# Reading a nanobody interface with a YokE-like PH domain

A tryptophan, with its broad, flat indole ring, was the most distinctive residue of the site examined here. It sat in a β-strand of the target, a YokE-like PH domain-containing protein from Actinomycetes, on a surface made mostly of strands and loops. The binder was a nanobody of 119 residues.

Target sequence: MPVPRPLRERCREFLGIDGEIRYIFPALAFGGGAGFIFVVTDDQVAVISTGAMSRGTPRSVWGSYPRGTRIGPVETGVGASFEFGGAVFELDDEYVPVVNAADAEIFARDSLPRDPLPDL

Starting nanobody: EVQLVESGGGLVQPGGSLTLSCAASGSDFSIYNAAWYRQAPGKKRELVAGIDTDGDADYMDSVKGRFTISRDNAKNSVYLQMNSLRAEDTAVYYCAAVLNSTGFSEPYWGQGTLVTVSS

Predicted structure:
């Protein structure tokens, strides 16, 4: 399911984003000990720490990468996971389509004529 | 812009303790979030512990209660106290620093220090 609007707005305020948040999803560091939120805009992929016990409270920025940075692939065997920025993250299955959509947008922008942005 | 050098790794018996140190140079470390990662042979790198600019720390579940991350901004250093070490803690440990900023900022990495836990 989509990330709740209050969380999306807290992330917008925390990052100081004037533009659109294109994609957003929560993740855990491998082992489950630390919570993160990935925020994808037109310019960047931002990785925000929320800590182990709260996925609703941004605490600090743990990376900001160019938008062209691929997030997946998501490995879906025993559960959903992906490697990013030198570490493994775990992802609830409901957010796998969000990662796939974010990565697909990169491909579409580089390989095909620009289409209207998808409704999210 | 920031350079990171780890030290304190070595060979230790199960149940033993080690303190890892990470010294930063080239920039004011107090504005960086810091973390320890580890990578065992044939495995993916994993986040072990992190500490933000406010001193708030998080740990992977398997090290909670055994490992403590701390920072000393006056010495531009971050530390990992590892107690009750187990064979599965054997890995190369890496220090990382990330500027706590909303601009483009990717981690800086040290070159790593080896910890071997063996009888």
């Amino acid at each position: 399911m989509p990330v709740p609007r209050p969380l999306r707005e807290r992330c917008r305020e925390f990052l100081g984003i004037d533009g659109e948040i294109r994609y957003i999803f929560p993740a855990l560091a491998f082992g489950g000990g630390a919570g993160f939120i990935f925020v994808v805009t037109d310019d960047q992929v931002a990785v925000i720490s929320t800590g182990a016990m709260s996925r609703g409270t941004p605490r600090s920025v743990w990376g900001s990468y160019p938008r062209g940075t691929r997030i997946g692939p998501v490995e879906t065997g025993v559960g959903a996971s992906f490697e990013f920025g030198g570490a493994v993250f775990e992802l609830d299955d409901e957010y796998v389509p969000v990662v796939n959509a974010a990565d697909a947008e990169i491909f579409a922008r580089d390989s095909l004529p620009r289409d209207p942005l998808p409704d999210l | 812009e920031v350079q990171l050098v780890e030290s304190g790794g070595g060979l230790v018996q199960p149940g033993g303790s080690l303190t890892l140190s990470c010294a930063a140079s080239g920039s004011d470390f107090s504005i960086y979030n810091a973390a320890w990662y580890r990578q065992a042979p044939g495995k993916k790198r994993e986040l072990v512990a992190g500490i933000d600019t406010d001193g708030d720390a998080d740990y992977m579940d398997s090290v909670k209660g055994r490992f403590t991350i701390s920072r000393d901004n006056a010495k531009n250093s971050v530390y990992l106290q590892m107690n009750s070490l187990r064979a599965e803690d054997t890995a190369v440990y890496y220090c990382a620093a990330v500027l706590n900023s909303t601009g483009f900022s990717e981690p800086y990495w040290g070159q790593g220090t080896l910890v071997t836990v063996s009888s």

Every structure and every change in binding described here was computed, not measured. Numbering runs sequentially along each chain and follows no antibody scheme. Each mutant was made from the running best and compared with it, beginning with the starting design, which had no reliably predicted position on the target.

## D52W

Predicted affinity after D52W turned out lower. The mutation replaced a small, charged side chain in the binder's CDR2 with the bulkiest aromatic one. Neither version could be placed on the target with confidence, so no contact explained the loss, and the aspartate stayed.

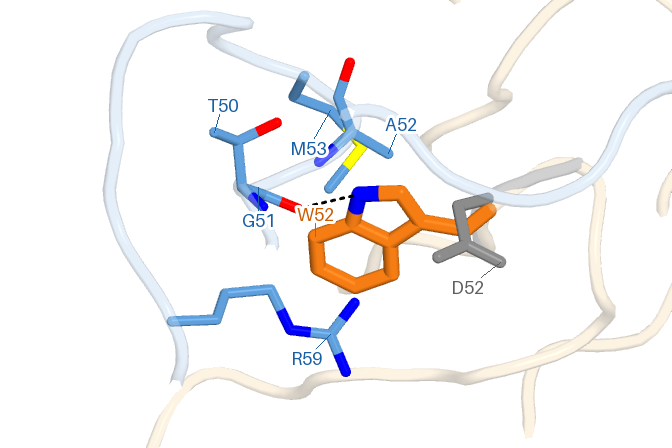
D52W with target residues T50, G51, A52, M53 and R59, showing the old side chain in gray, the new one in orange and the target's residues in blue. Here and below, any dashes link polar atoms that lie close in one sampled model; the text follows the consensus of the predictions, so the two can differ.

## D52S

Compared with the running best, the binder carrying D52S showed a loss of predicted affinity. Serine kept the position small and polar but removed its charge. The pose remained uncertain, although losses with both a larger and a smaller residue suggested that the carboxylate itself was useful.

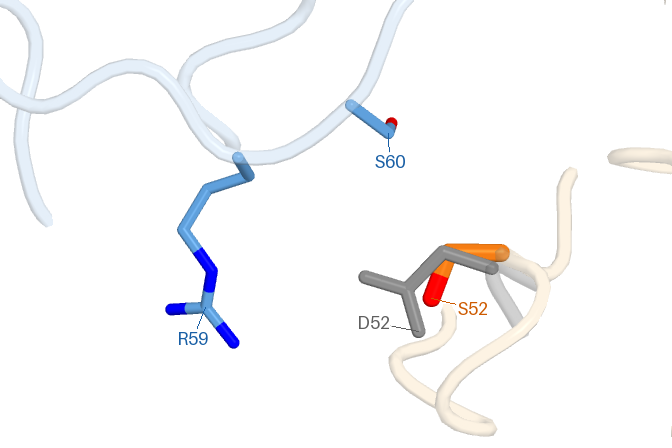
D52S beside target residues R59 and S60.

## F104K

Carrying F104K, the nanobody was predicted to be a weaker binder than the running best. A hydrophobic ring in CDR3 had given way to a flexible, positively charged chain. Either losing the ring or gaining the charge could have been responsible, and there was no dependable pose to help tell them apart.

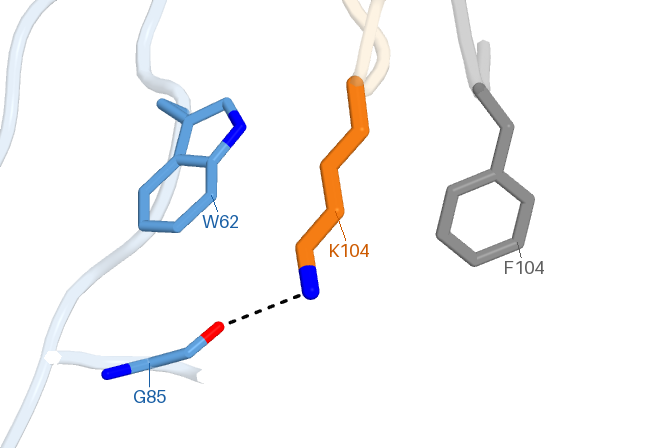
F104K with target residues W62 and G85.

## T102S

With T102S, modelled binding deteriorated relative to the running best. This CDR3 mutation kept the hydroxyl and removed only a methyl group. That hinted at a use for nonpolar bulk here, though the placement of both designs was too doubtful to identify a partner for it.

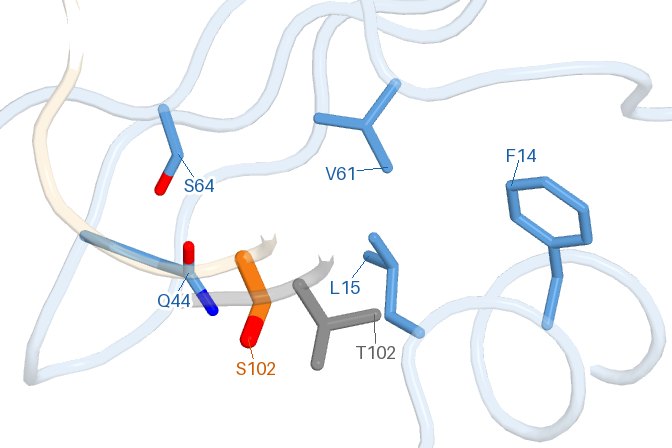
T102S among target residues F14, L15, Q44, V61 and S64.

## N100Y

Swapped into the running best, N100Y impaired predicted binding. A compact CDR3 amide, able to donate and accept hydrogen bonds, became a much larger phenol. Again there were no trustworthy contacts to interpret, and the starting design remained the running best.

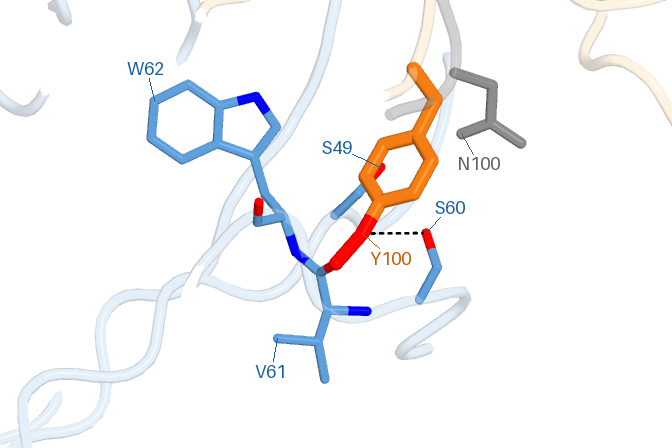
N100Y with target residues S49, S60, V61 and W62.

## F104Y

The model estimated that F104Y boosted binding greatly. Where the phenylalanine version had lacked a well-defined pose, the mutant had one. The binder's Y104 hydrogen-bonded to the backbone of target D43, in a loop, and rested against the target's strand residues Q44, Y65 and P66.

The only chemical addition was a hydroxyl at the tip of the ring. Both aromatics could in principle lie against a tyrosine and a proline, but only tyrosine could add a directional hydrogen bond, which plausibly anchored CDR3. F104Y was carried forward as the running best.

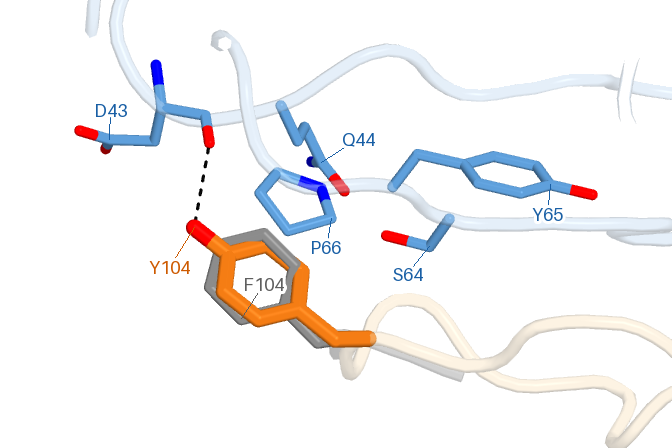
F104Y with target residues D43, Q44, S64, Y65 and P66.

## A34M

Computed affinity after the binder's A34M mutation was essentially unchanged. This CDR1 alanine only grazed target W62, and methionine did no more despite its length. The extra hydrophobic bulk apparently found no useful target surface, so the alanine was retained.

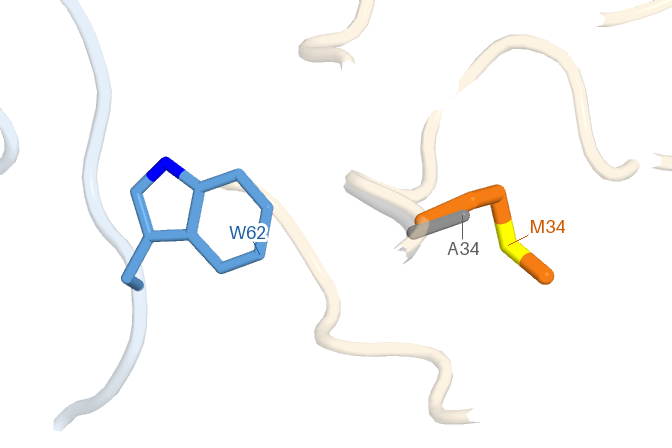
The binder's A34M mutation near target W62.

## Y104W

Against the running best, the binder carrying Y104W showed a large loss of predicted affinity. Tyrosine had bonded to the backbone of target D43 while lying against Q44, Y65 and P66, whereas the tryptophan mutant could not be positioned reliably. An indole can also donate a hydrogen bond, but from a different place on a wider ring system. The site probably depended on tyrosine's particular geometry, and Y104 stayed.

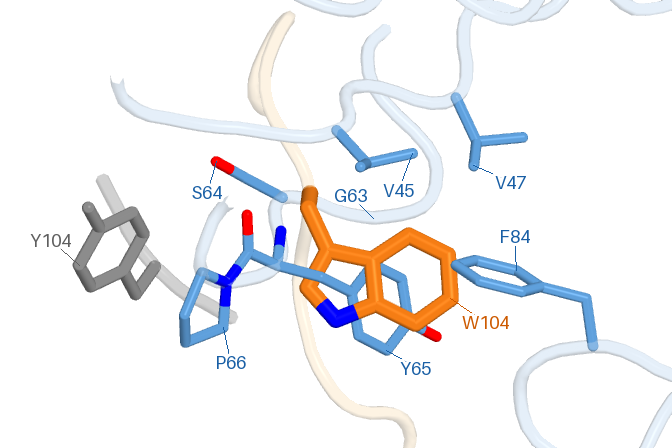
Y104W among target residues V45, V47, G63, S64, Y65, P66 and F84.

## D52F

Carrying D52F, the nanobody was expected to bind far more weakly than the running best. The aspartate had made only glancing contact with target R59, S60 and W62, yet with phenylalanine the whole pose became uncertain.

Such light contacts did not explain so large a loss. A negative charge near target R59 may have helped, or the aspartate may have supported the shape of CDR2. Either reading also fitted the tryptophan and serine mutants, whereas crowding alone could not account for serine.

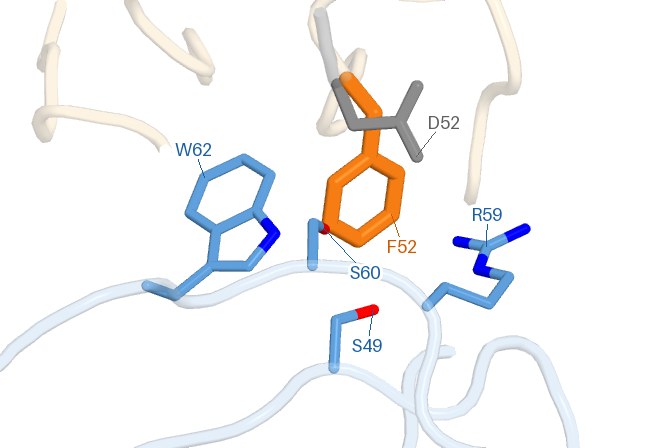
D52F with target residues S49, R59, S60 and W62.

## T102F

With T102F, predicted binding deteriorated sharply. The binder's threonine had leaned on L15, in a target helix, while its backbone hydrogen-bonded to target S64. The mutant had no convincing pose. A rigid phenyl ring may have been too bulky to sit beside the leucine while leaving the backbone within reach of its partner.

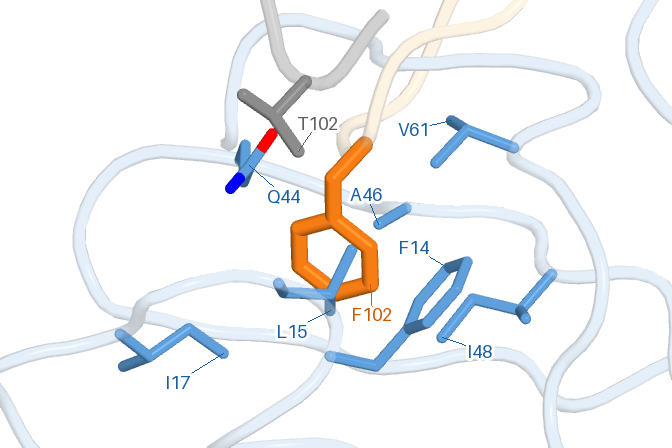
T102F among target residues F14, L15, I17, Q44, A46, I48 and V61.

## Y104L

Introduced into the running best, Y104L severely impaired modelled binding. Leucine still lay against target Y65 and P66 and also met S64, but the hydrogen bond to D43 and the packing with Q44 were gone. Contacts also disappeared elsewhere: binder L47 with target A29, binder D61 with target G32, and binder E106 with target Y65.

Hydrophobic contact alone thus seemed insufficient. Taken with phenylalanine, lysine and tryptophan, this suggested that the tyrosine's ring and hydroxyl together helped to seat the wider interface.

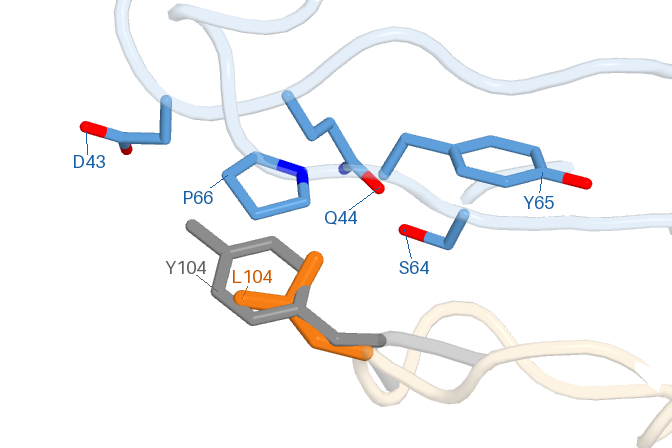
Y104L with target residues D43, Q44, S64, Y65 and P66.

## D58G

The model estimated that D58G diminished binding greatly. This CDR2 aspartate had formed a salt bridge with target R59 and fitted against target A34 and G51. With glycine, no dependable pose remained. Removing the side chain took away both charge and packing surface, and probably loosened the backbone too, so the loss could not be assigned to the salt bridge alone.

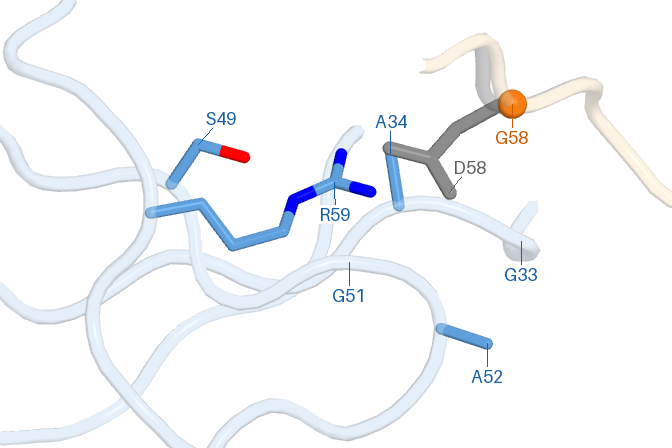
D58G with target residues G33, A34, S49, G51, A52 and R59.

## Y59A

Predicted affinity after Y59A turned out much lower. The binder's Y59, in CDR2, had merely brushed the target's loop glycines G32 and G33, but the alanine mutant could not be placed with any certainty. The direct contacts did not account for this. The ring may have braced the nanobody itself, perhaps helping to position its neighbour D58. The F104Y design remained the running best.

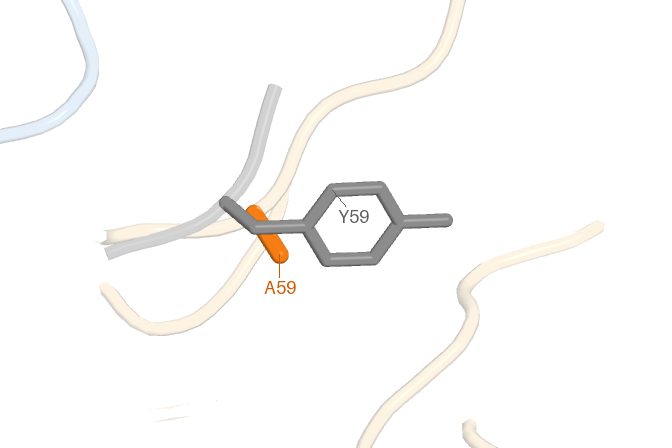
The binder's Y59A mutation, with no target residue near enough to be drawn.

## G103S

Compared with the running best, the binder carrying G103S showed a gain in predicted affinity. Glycine and serine both made only marginal contact with target S64, so nothing local explained the improvement. Over in CDR2, however, binder D52 now packed against target S60.

Serine allows fewer backbone conformations than glycine, and it may have steadied CDR3 between T102 and Y104, subtly adjusting how the nanobody sat. G103S was carried forward, making G103S+F104Y the running best.

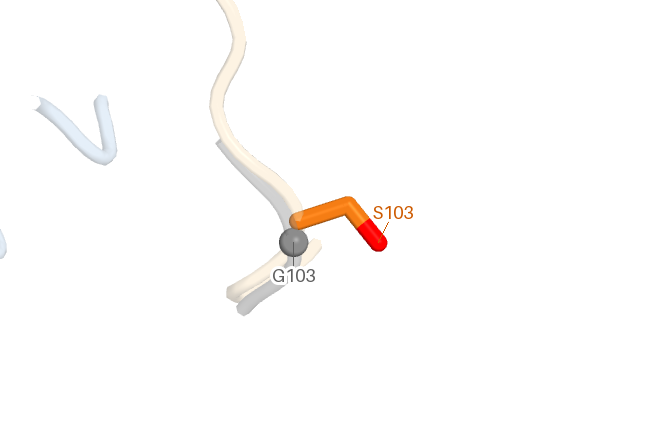
The binder's G103S mutation, with no target residue near enough to be drawn.

## T102L

Carrying T102L, the nanobody was predicted to bind about as well as the running best. Leucine preserved the contact with target L15 and the backbone hydrogen bond to S64, and it also reached target V61. That extra contact brought no clear benefit, so threonine stayed.

The threonine hydroxyl therefore looked dispensable. Although serine and phenylalanine had been tried in earlier backgrounds, the series suggested a preference for a medium-sized side chain with some aliphatic surface.

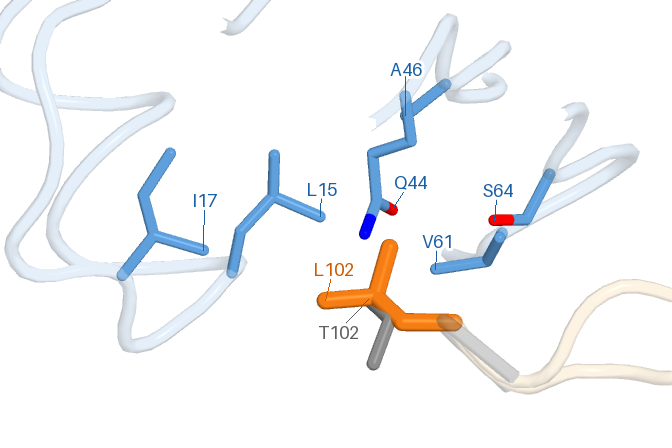
T102L among target residues L15, I17, Q44, A46, V61 and S64.

## A34M on the G103S+F104Y background

With A34M in this newer background, modelled binding held steady. As before, alanine and methionine each only skimmed target W62. Binder D61 gained a hydrogen bond to the backbone of target G33, but that did not translate into an overall advantage, and the mutation was not kept.

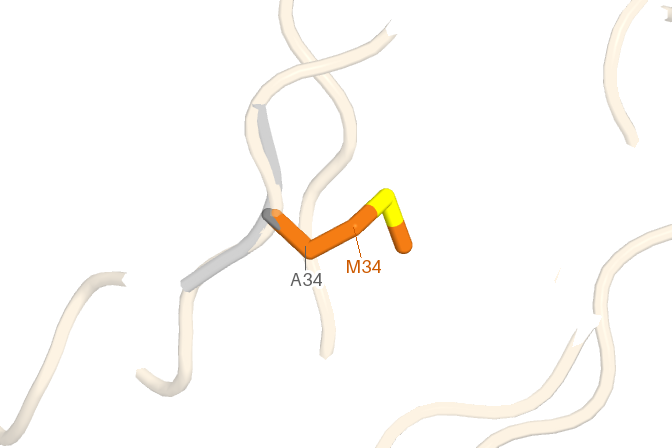
The binder's A34M mutation, with no target residue near enough to be drawn.

## The G103S+F104Y complex

The best design overall was G103S+F104Y, with far stronger predicted binding than the start and a confidently modelled interface.

Final nanobody: EVQLVESGGGLVQPGGSLTLSCAASGSDFSIYNAAWYRQAPGKKRELVAGIDTDGDADYMDSVKGRFTISRDNAKNSVYLQMNSLRAEDTAVYYCAAVLNSTSYSEPYWGQGTLVTVSS

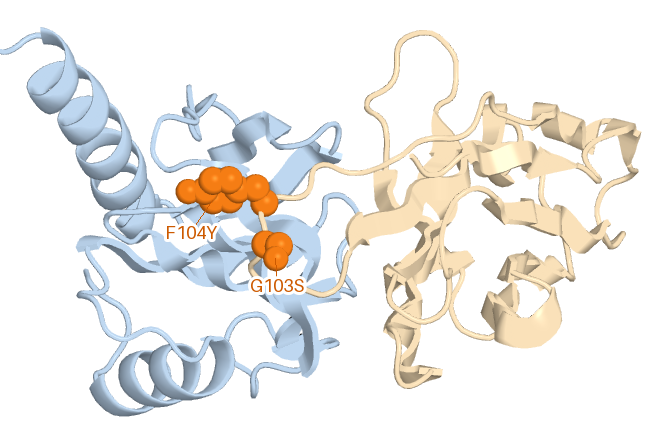
The whole complex, with the target in pale blue, the binder in pale orange and the side chains changed by G103S+F104Y as orange spheres.

## What this target wanted from a binder

In the final model, the binder's N33, A35 and V98 gathered around the target's tryptophan, W62. Along the same stretch of target, V61 offered its backbone for hydrogen bonds with binder N33 and N100, while S64 bonded to the backbones of binder T102 and S105. Binder E106 and P107 lay against target Y65.

The nanobody's framework widened the footprint. Its K44, E46, M60 and D61 met the target loop at F30 and G31, and its L47 touched target A29 and F36. Binder Y37 and W109 rested on target A87 and G86, respectively. These framework positions were never mutated, so their individual importance remained untested.

Above all, the predictions favored tyrosine at binder position 104, with a ring to lie against target Y65 and P66 and a hydroxyl to reach the D43 backbone. Nearby in CDR3, they favored serine over glycine at 103, threonine or leucine at 102, and asparagine over tyrosine at 100. In CDR2, they favored an aspartate at 58 to pair with target R59, along with the binder's D52 and Y59, both of which mattered more than their light contacts suggested.

The changes to avoid, by the same predictions, were other aromatics, leucine or lysine at binder position 104, serine or a large ring at 52 or 102, and truncation of 58 or 59. Enlarging binder A34 to methionine made no appreciable difference. Overall, the predictions favored well-placed polar groups on side chains of suitable size over added hydrophobic bulk.